A tryptophan, set on a strand among aromatic and positively charged side chains, marks the binding site on the target, a MORN repeat-containing protein from Cryobacterium. Every structure and binding outcome here is computed, not measured.

Target: MPQLNDDHRPGGEHTERYADGGIKATGHRVNGELEGYWEWFRKDGSKMRSGYFSHSVQVGEWITYNRSSEPHKTTQLKPPPATG

Starting binder, a nanobody: DVQLVESGGGLVQPGGSLRLSCAASGRTFSEYYMGWFRQAPGKEREFVVAIDILGNTYDAVSLEGRFTISRDNAKNTVYLQINSLRPEDTAVYYCASAFNIDSDTVRDPDEWEYWGQGTLVTVSS

Numbering runs sequentially along each chain, without an antibody scheme. Each round changes the template, the best binder so far.

## Round 1

Problem: Identify the impact of E31Q, N100V and D102H on predicted binding strength.

Solution: Predicted strength falls sharply, and no reliable pose emerges. In the template, E31 hydrogen-bonds to target S56, N100 rests against target K24 and W40, and D102 forms a salt bridge with target R67. Removing two acids beside a basic site may be costly.

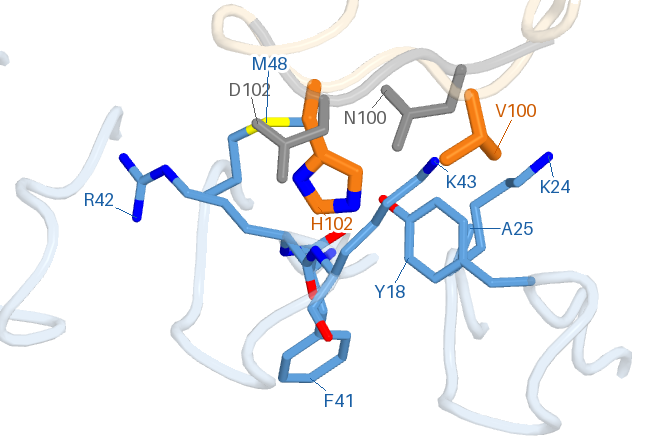
N100V and D102H are overlaid on the template's pose near target K24, R42 and K43, with old side chains gray, new ones orange and target residues blue. Each close-up shows one of several predicted models, with close polar atoms joined by dashes; only those that persist from model to model count as bonds in the text.

## Round 2

Problem: Would R27T, S30R and F99H make the binder bind any differently from the template?

Solution: Yes, it is predicted to bind more weakly, with an uncertain pose. Replacing binder R27 removes a like charge near target R29. Any benefit may be outweighed by disturbing binder S30's hydrogen bonds to target S56 and Q58, or binder F99's packing on target E16, L34 and W38.

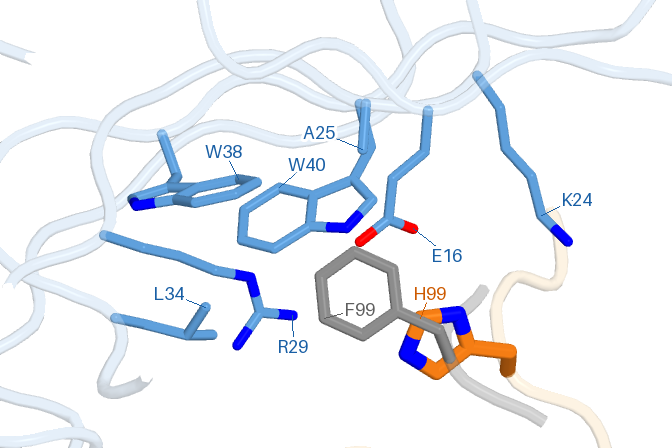
F99H is shown with target E16, L34 and W38.

## Round 3

Problem: Estimate whether T28D, L54Q and F99W improve, impair or maintain binding.

Solution: They likely impair it greatly, and the model cannot place the binder reliably. Template T28 lies against target S56, and template L54 against target W62. Glutamine may be too polar for that ring, and tryptophan too bulky at binder position 99.

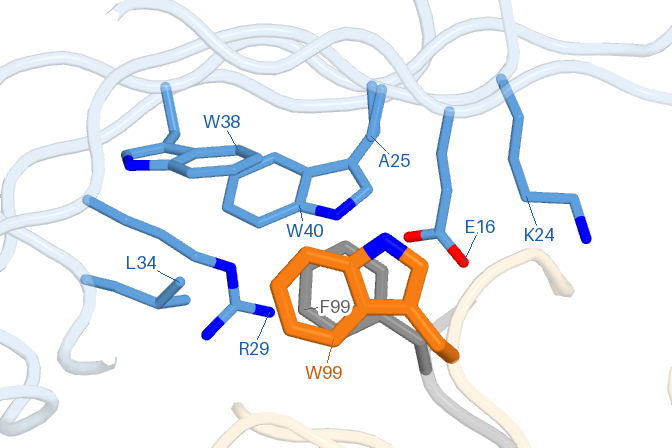
F99W is overlaid on the template's pose near target L34, W38 and W40.

## Round 4

Problem: What impact do I53L, F99Y and D104E have on predicted binding strength?

Solution: Predicted strength decreases, and the pose is unresolved. Template I53 packs on target W40 and W62, while template D104 pairs with target R67. All three changes are conservative, so shape and reach may matter alongside chemical class.

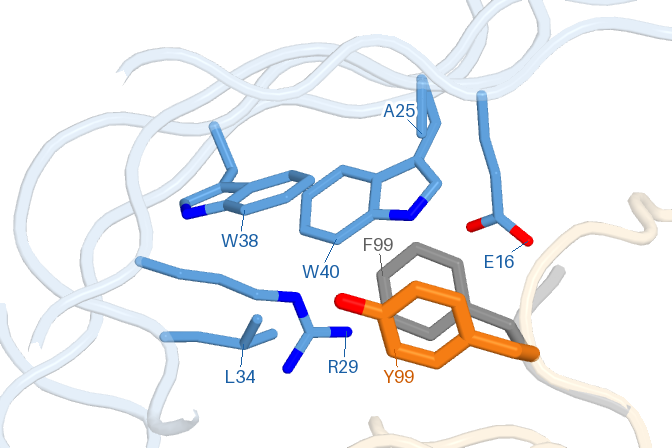
F99Y is overlaid on the template's pose near target E16, L34 and W38.

## Round 5

Problem: Would E31R, D104G and E113W alter binding relative to the template?

Solution: Yes, modelled binding is far weaker, with no dependable pose. The binder gives up the acids that pair with target R67 (D104) and target K24 (E113), and reverses the charge at 31. That probably suits this basic surface poorly.

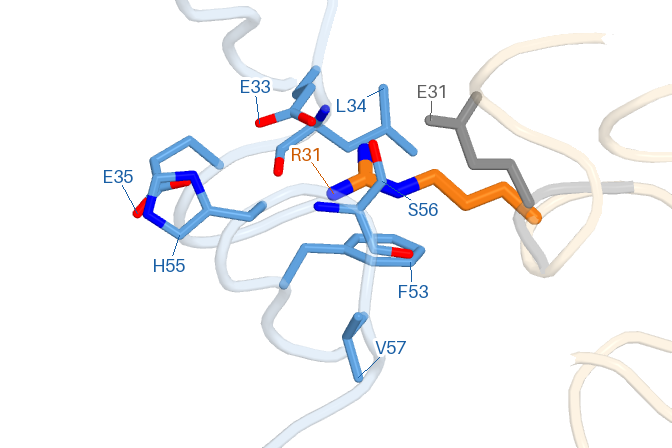
E31R is overlaid on the template's pose near target L34, F53 and S56.

## Round 6

Problem: Estimate whether E31I, I53H and N56D improve, impair or maintain binding.

Solution: They likely improve it, and this variant becomes the template. The pose shifts. Binder position 31 leaves target L34 and S56, its isoleucine packing on target W40 and its backbone hydrogen-bonding to target R49. Binder H53 lies against target R49 and W62, keeping the backbone bond to target Q58. Binder N56 only grazed target K73, but D56 forms a salt bridge with it.

Elsewhere, binder D52 also pairs with target K73, and binder F99 gains packing on target K24 and M48. Hydrogen bonds from binder S30 and Y33 are lost. Nonpolar packing and charge pairing plausibly outweigh that loss, though no single change can be credited.

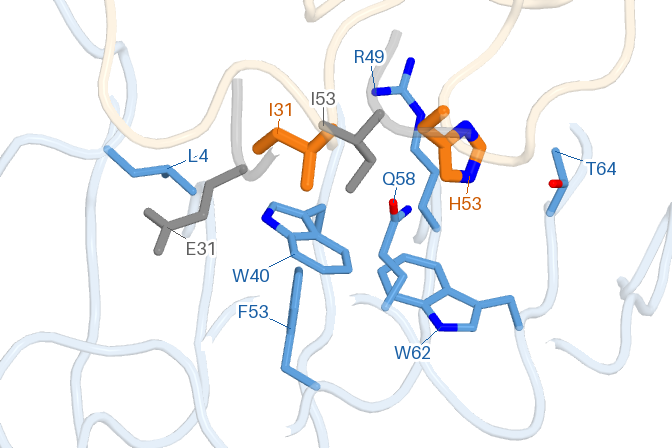
I53H and E31I are shown with target W40, R49, Q58 and W62.

## Round 7

Problem: Identify the impact of S30G, D52A and D102T on predicted binding strength.

Solution: Predicted strength drops steeply, leaving the pose in doubt. Template S30 only brushes target Q58, so the likelier cost is losing the salt bridges from binder D52 to target K73 and from binder D102 to target R42 and R67.

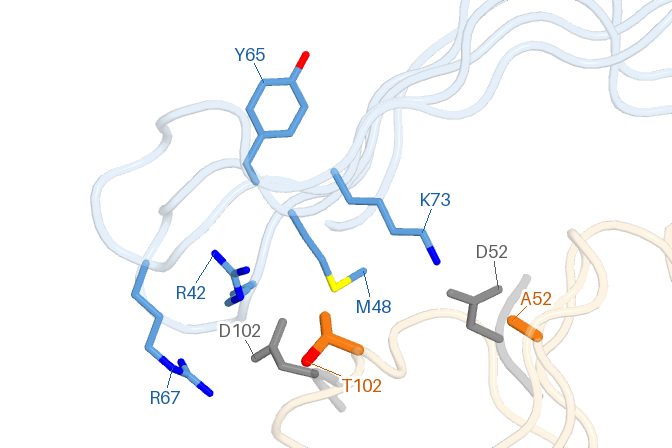
D102T and D52A are shown with target R42, R67 and K73.

## Round 8

Problem: Would I31Y, D102E and S103L leave the binder binding any differently?

Solution: Yes, much weaker binding is expected, and no trustworthy pose appears. Tyrosine may crowd target W40, where binder I31 fits. Glutamate keeps the charge at binder 102 but may misplace it between the target's arginines. Binder S103 has only a glancing contact with target H72.

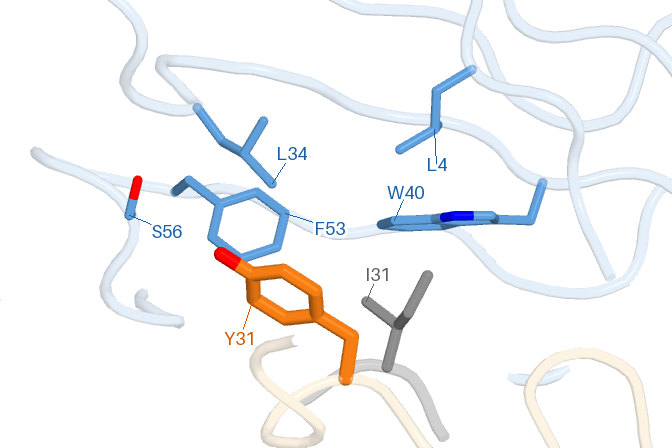
I31Y is shown with target L34, W40 and F53.

## Round 9

Problem: Estimate whether I101V, D104K and Y114K improve, impair or maintain binding.

Solution: They likely impair it severely, and the binder's placement is unclear. Template I101 bonds to target R49 through its backbone, and template Y114 has no lasting contact. The main suspect is D104K, which turns attraction to target R67 into probable repulsion.

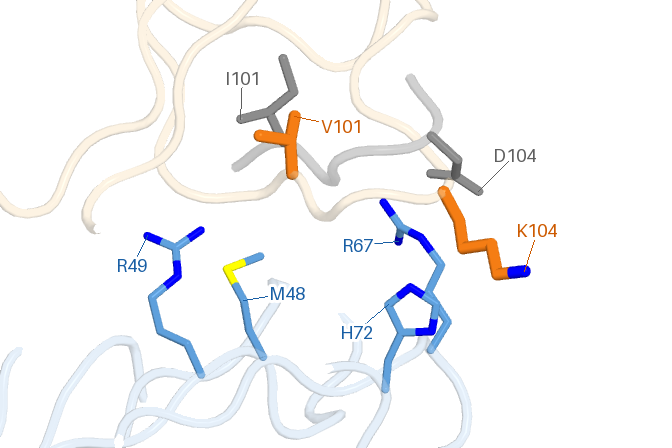
I101V and D104K are shown with target R49 and R67.

## Round 10

Problem: How do I31V, F99W and D104I affect predicted binding strength?

Solution: It decreases greatly, without a settled pose. Valine offers target W40 less surface, and isoleucine cannot form a salt bridge with target R67. Tryptophan may not fit where binder F99 sits among target K24, W40 and M48.

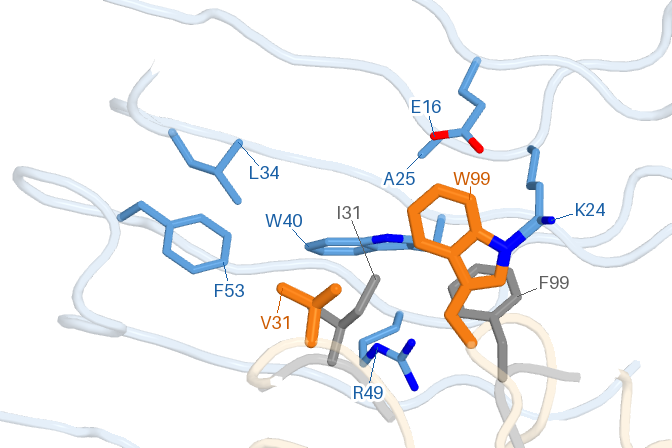
F99W and I31V are shown with target K24, W40 and R49.

## Round 11

Problem: Would H53N, F99W and I101V change binding compared with the template?

Solution: Yes, computed binding is far weaker, and the pose is undetermined. Asparagine lacks the ring that binder H53 lays against target R49 and W62. F99W and I101V each recur from earlier losses, but never alone, so blame stays shared.

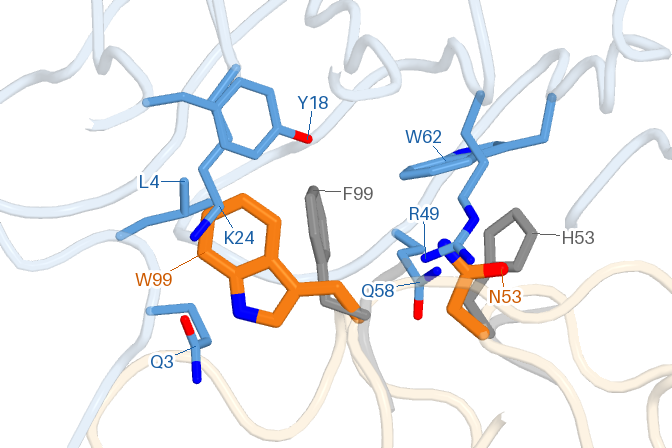
F99W and H53N are overlaid on the template's pose near target K24, R49 and W62.

## Round 12

Problem: Estimate whether I31P, Y32L and F99R improve, impair or maintain binding.

Solution: They likely impair it badly, and no convincing pose is found. Proline may distort the binder backbone that bonds to target R49, while arginine at 99 would bring positive charge near target K24. Binder Y32 has no persistent contact to lose.

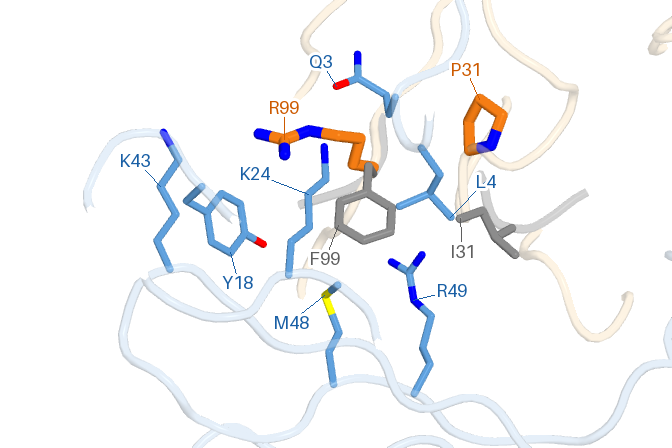
F99R and I31P are overlaid on the template's pose near target K24, M48 and R49.

## Round 13

Problem: Identify the impact of S30N, F99S and D102P on predicted binding strength.

Solution: Predicted strength falls a long way, with no secure placement. Binder S30 makes little contact. More probably, serine at 99 leaves a gap beside target W40 and M48, and proline at 102 forfeits both salt bridges.

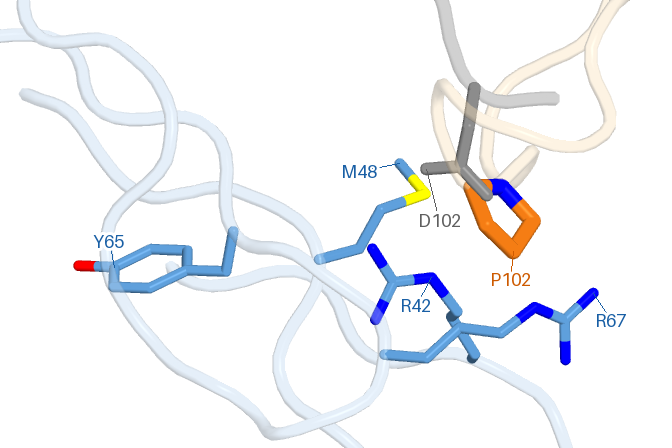
D102P is shown with target R42 and R67.

## Round 14

Problem: Would H53F, F99V and Y114R make the binder bind any differently?

Solution: Yes, it is predicted to bind far more weakly. The binder's new F53 still packs on target R49 and W62 but loses the backbone bond to target Q58. Binder V99 keeps target W40 and R49 but loses K24 and M48. Binder position 114 still has no stable contact.

The binder also loses D52's bridge to target K73, along with Y33's packing and I101's backbone bond at target R49. New packing on target T75 and M48, by binder L54 and N100 respectively, apparently cannot compensate.

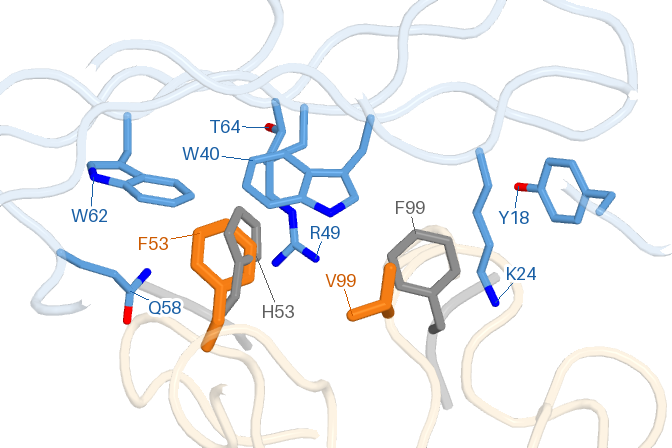
F99V and H53F are shown with target K24, W40, R49 and W62.

## Round 15

Problem: Estimate whether S30Q, I101M and P109S improve, impair or maintain binding.

Solution: They likely improve it, and all three enter the template. Where binder S30 skimmed target Q58, the longer Q30 packs on target F53 and Q58 and hydrogen-bonds to the backbone of target S56. Binder M101 keeps the backbone bond to target R49, and binder N100 gains a hydrogen bond to the backbone of target K43. Binder position 109 has no lasting contact before or after. Glutamine's reach is a plausible explanation, but it is not tested alone.

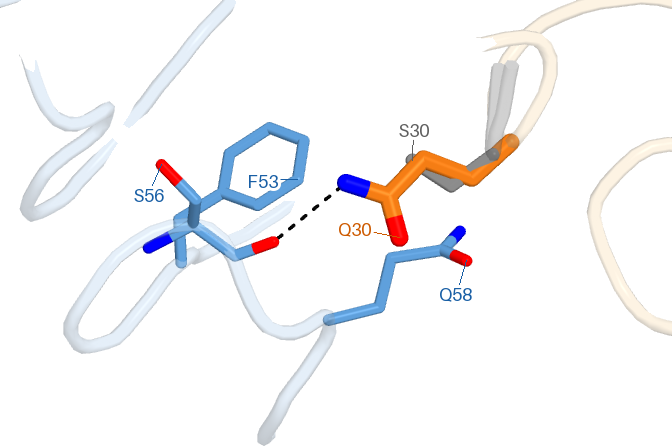
S30Q is shown with target F53, S56 and Q58.

## Round 16

Problem: What impact do R27K, D102A and D104E have on predicted binding strength?

Solution: It decreases sharply, and the pose becomes unreliable. Binder R27 makes no regular contact. Alanine at 102 cannot pair with target R42 or R67, and the longer acid at 104 may meet target R67 less well.

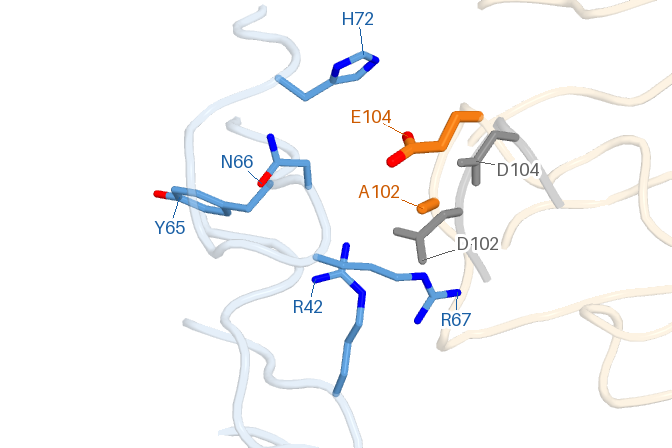
D102A and D104E are shown with target R42 and R67.

## Round 17

Problem: Would Q30G, I31P and D56N alter binding relative to the template?

Solution: Yes, far weaker binding is expected, with no clear pose. Glycine removes the side chain touching target F53 and Q58, proline may upset binder I31's packing on target W40 and W62, and asparagine loses the charge that pairs with target K73.

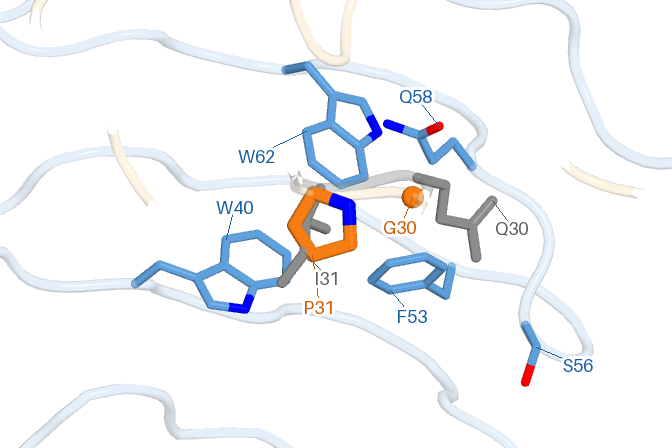
I31P and Q30G are overlaid on the template's pose near target W40, F53, Q58 and W62.

## What the target wants

The best design comes from round 15 and carries S30Q, E31I, I53H, N56D, I101M and P109S. It is predicted to bind far better than the start, with moderate confidence in its interface.

Final binder: DVQLVESGGGLVQPGGSLRLSCAASGRTFQIYYMGWFRQAPGKEREFVVAIDHLGDTYDAVSLEGRFTISRDNAKNTVYLQINSLRPEDTAVYYCASAFNMDSDTVRDSDEWEYWGQGTLVTVSS

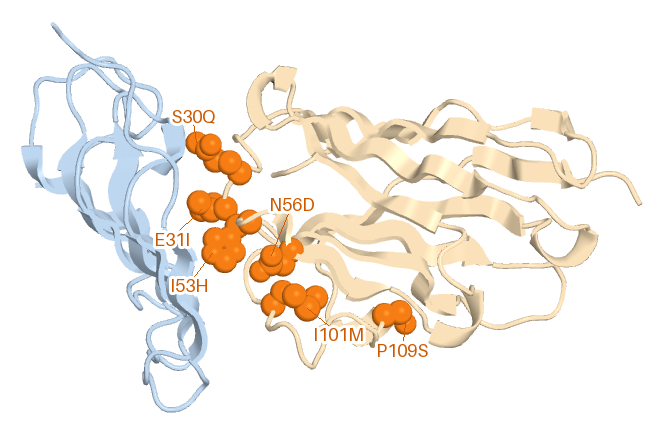
The final complex shows the target in pale blue and the binder in pale orange, with side chains that differ from the start as orange spheres.

The predictions favor close packing on the target's aromatic strands. Binder I31 and L54 supply aliphatic contact with the target's tryptophans, binder H53 sets a polar ring against target R49 and W62, and binder F99 fits among target K24, W40 and M48. A long polar glutamine at binder 30 reaches target F53, S56 and Q58. Target R49 also bonds to the binder's backbone at 31, 99 and 101.

Around this core, they favor aspartates: binder 52 and 56 for target K73, binder 102 for target R42 and R67, and binder 104 for target R67. They disfavor removing or reversing these charges, and proline at binder 31. Every variant that replaces binder F99, D102 or D104 fares worse, even with a similar side chain. Since changes always come in threes, these preferences remain inferences.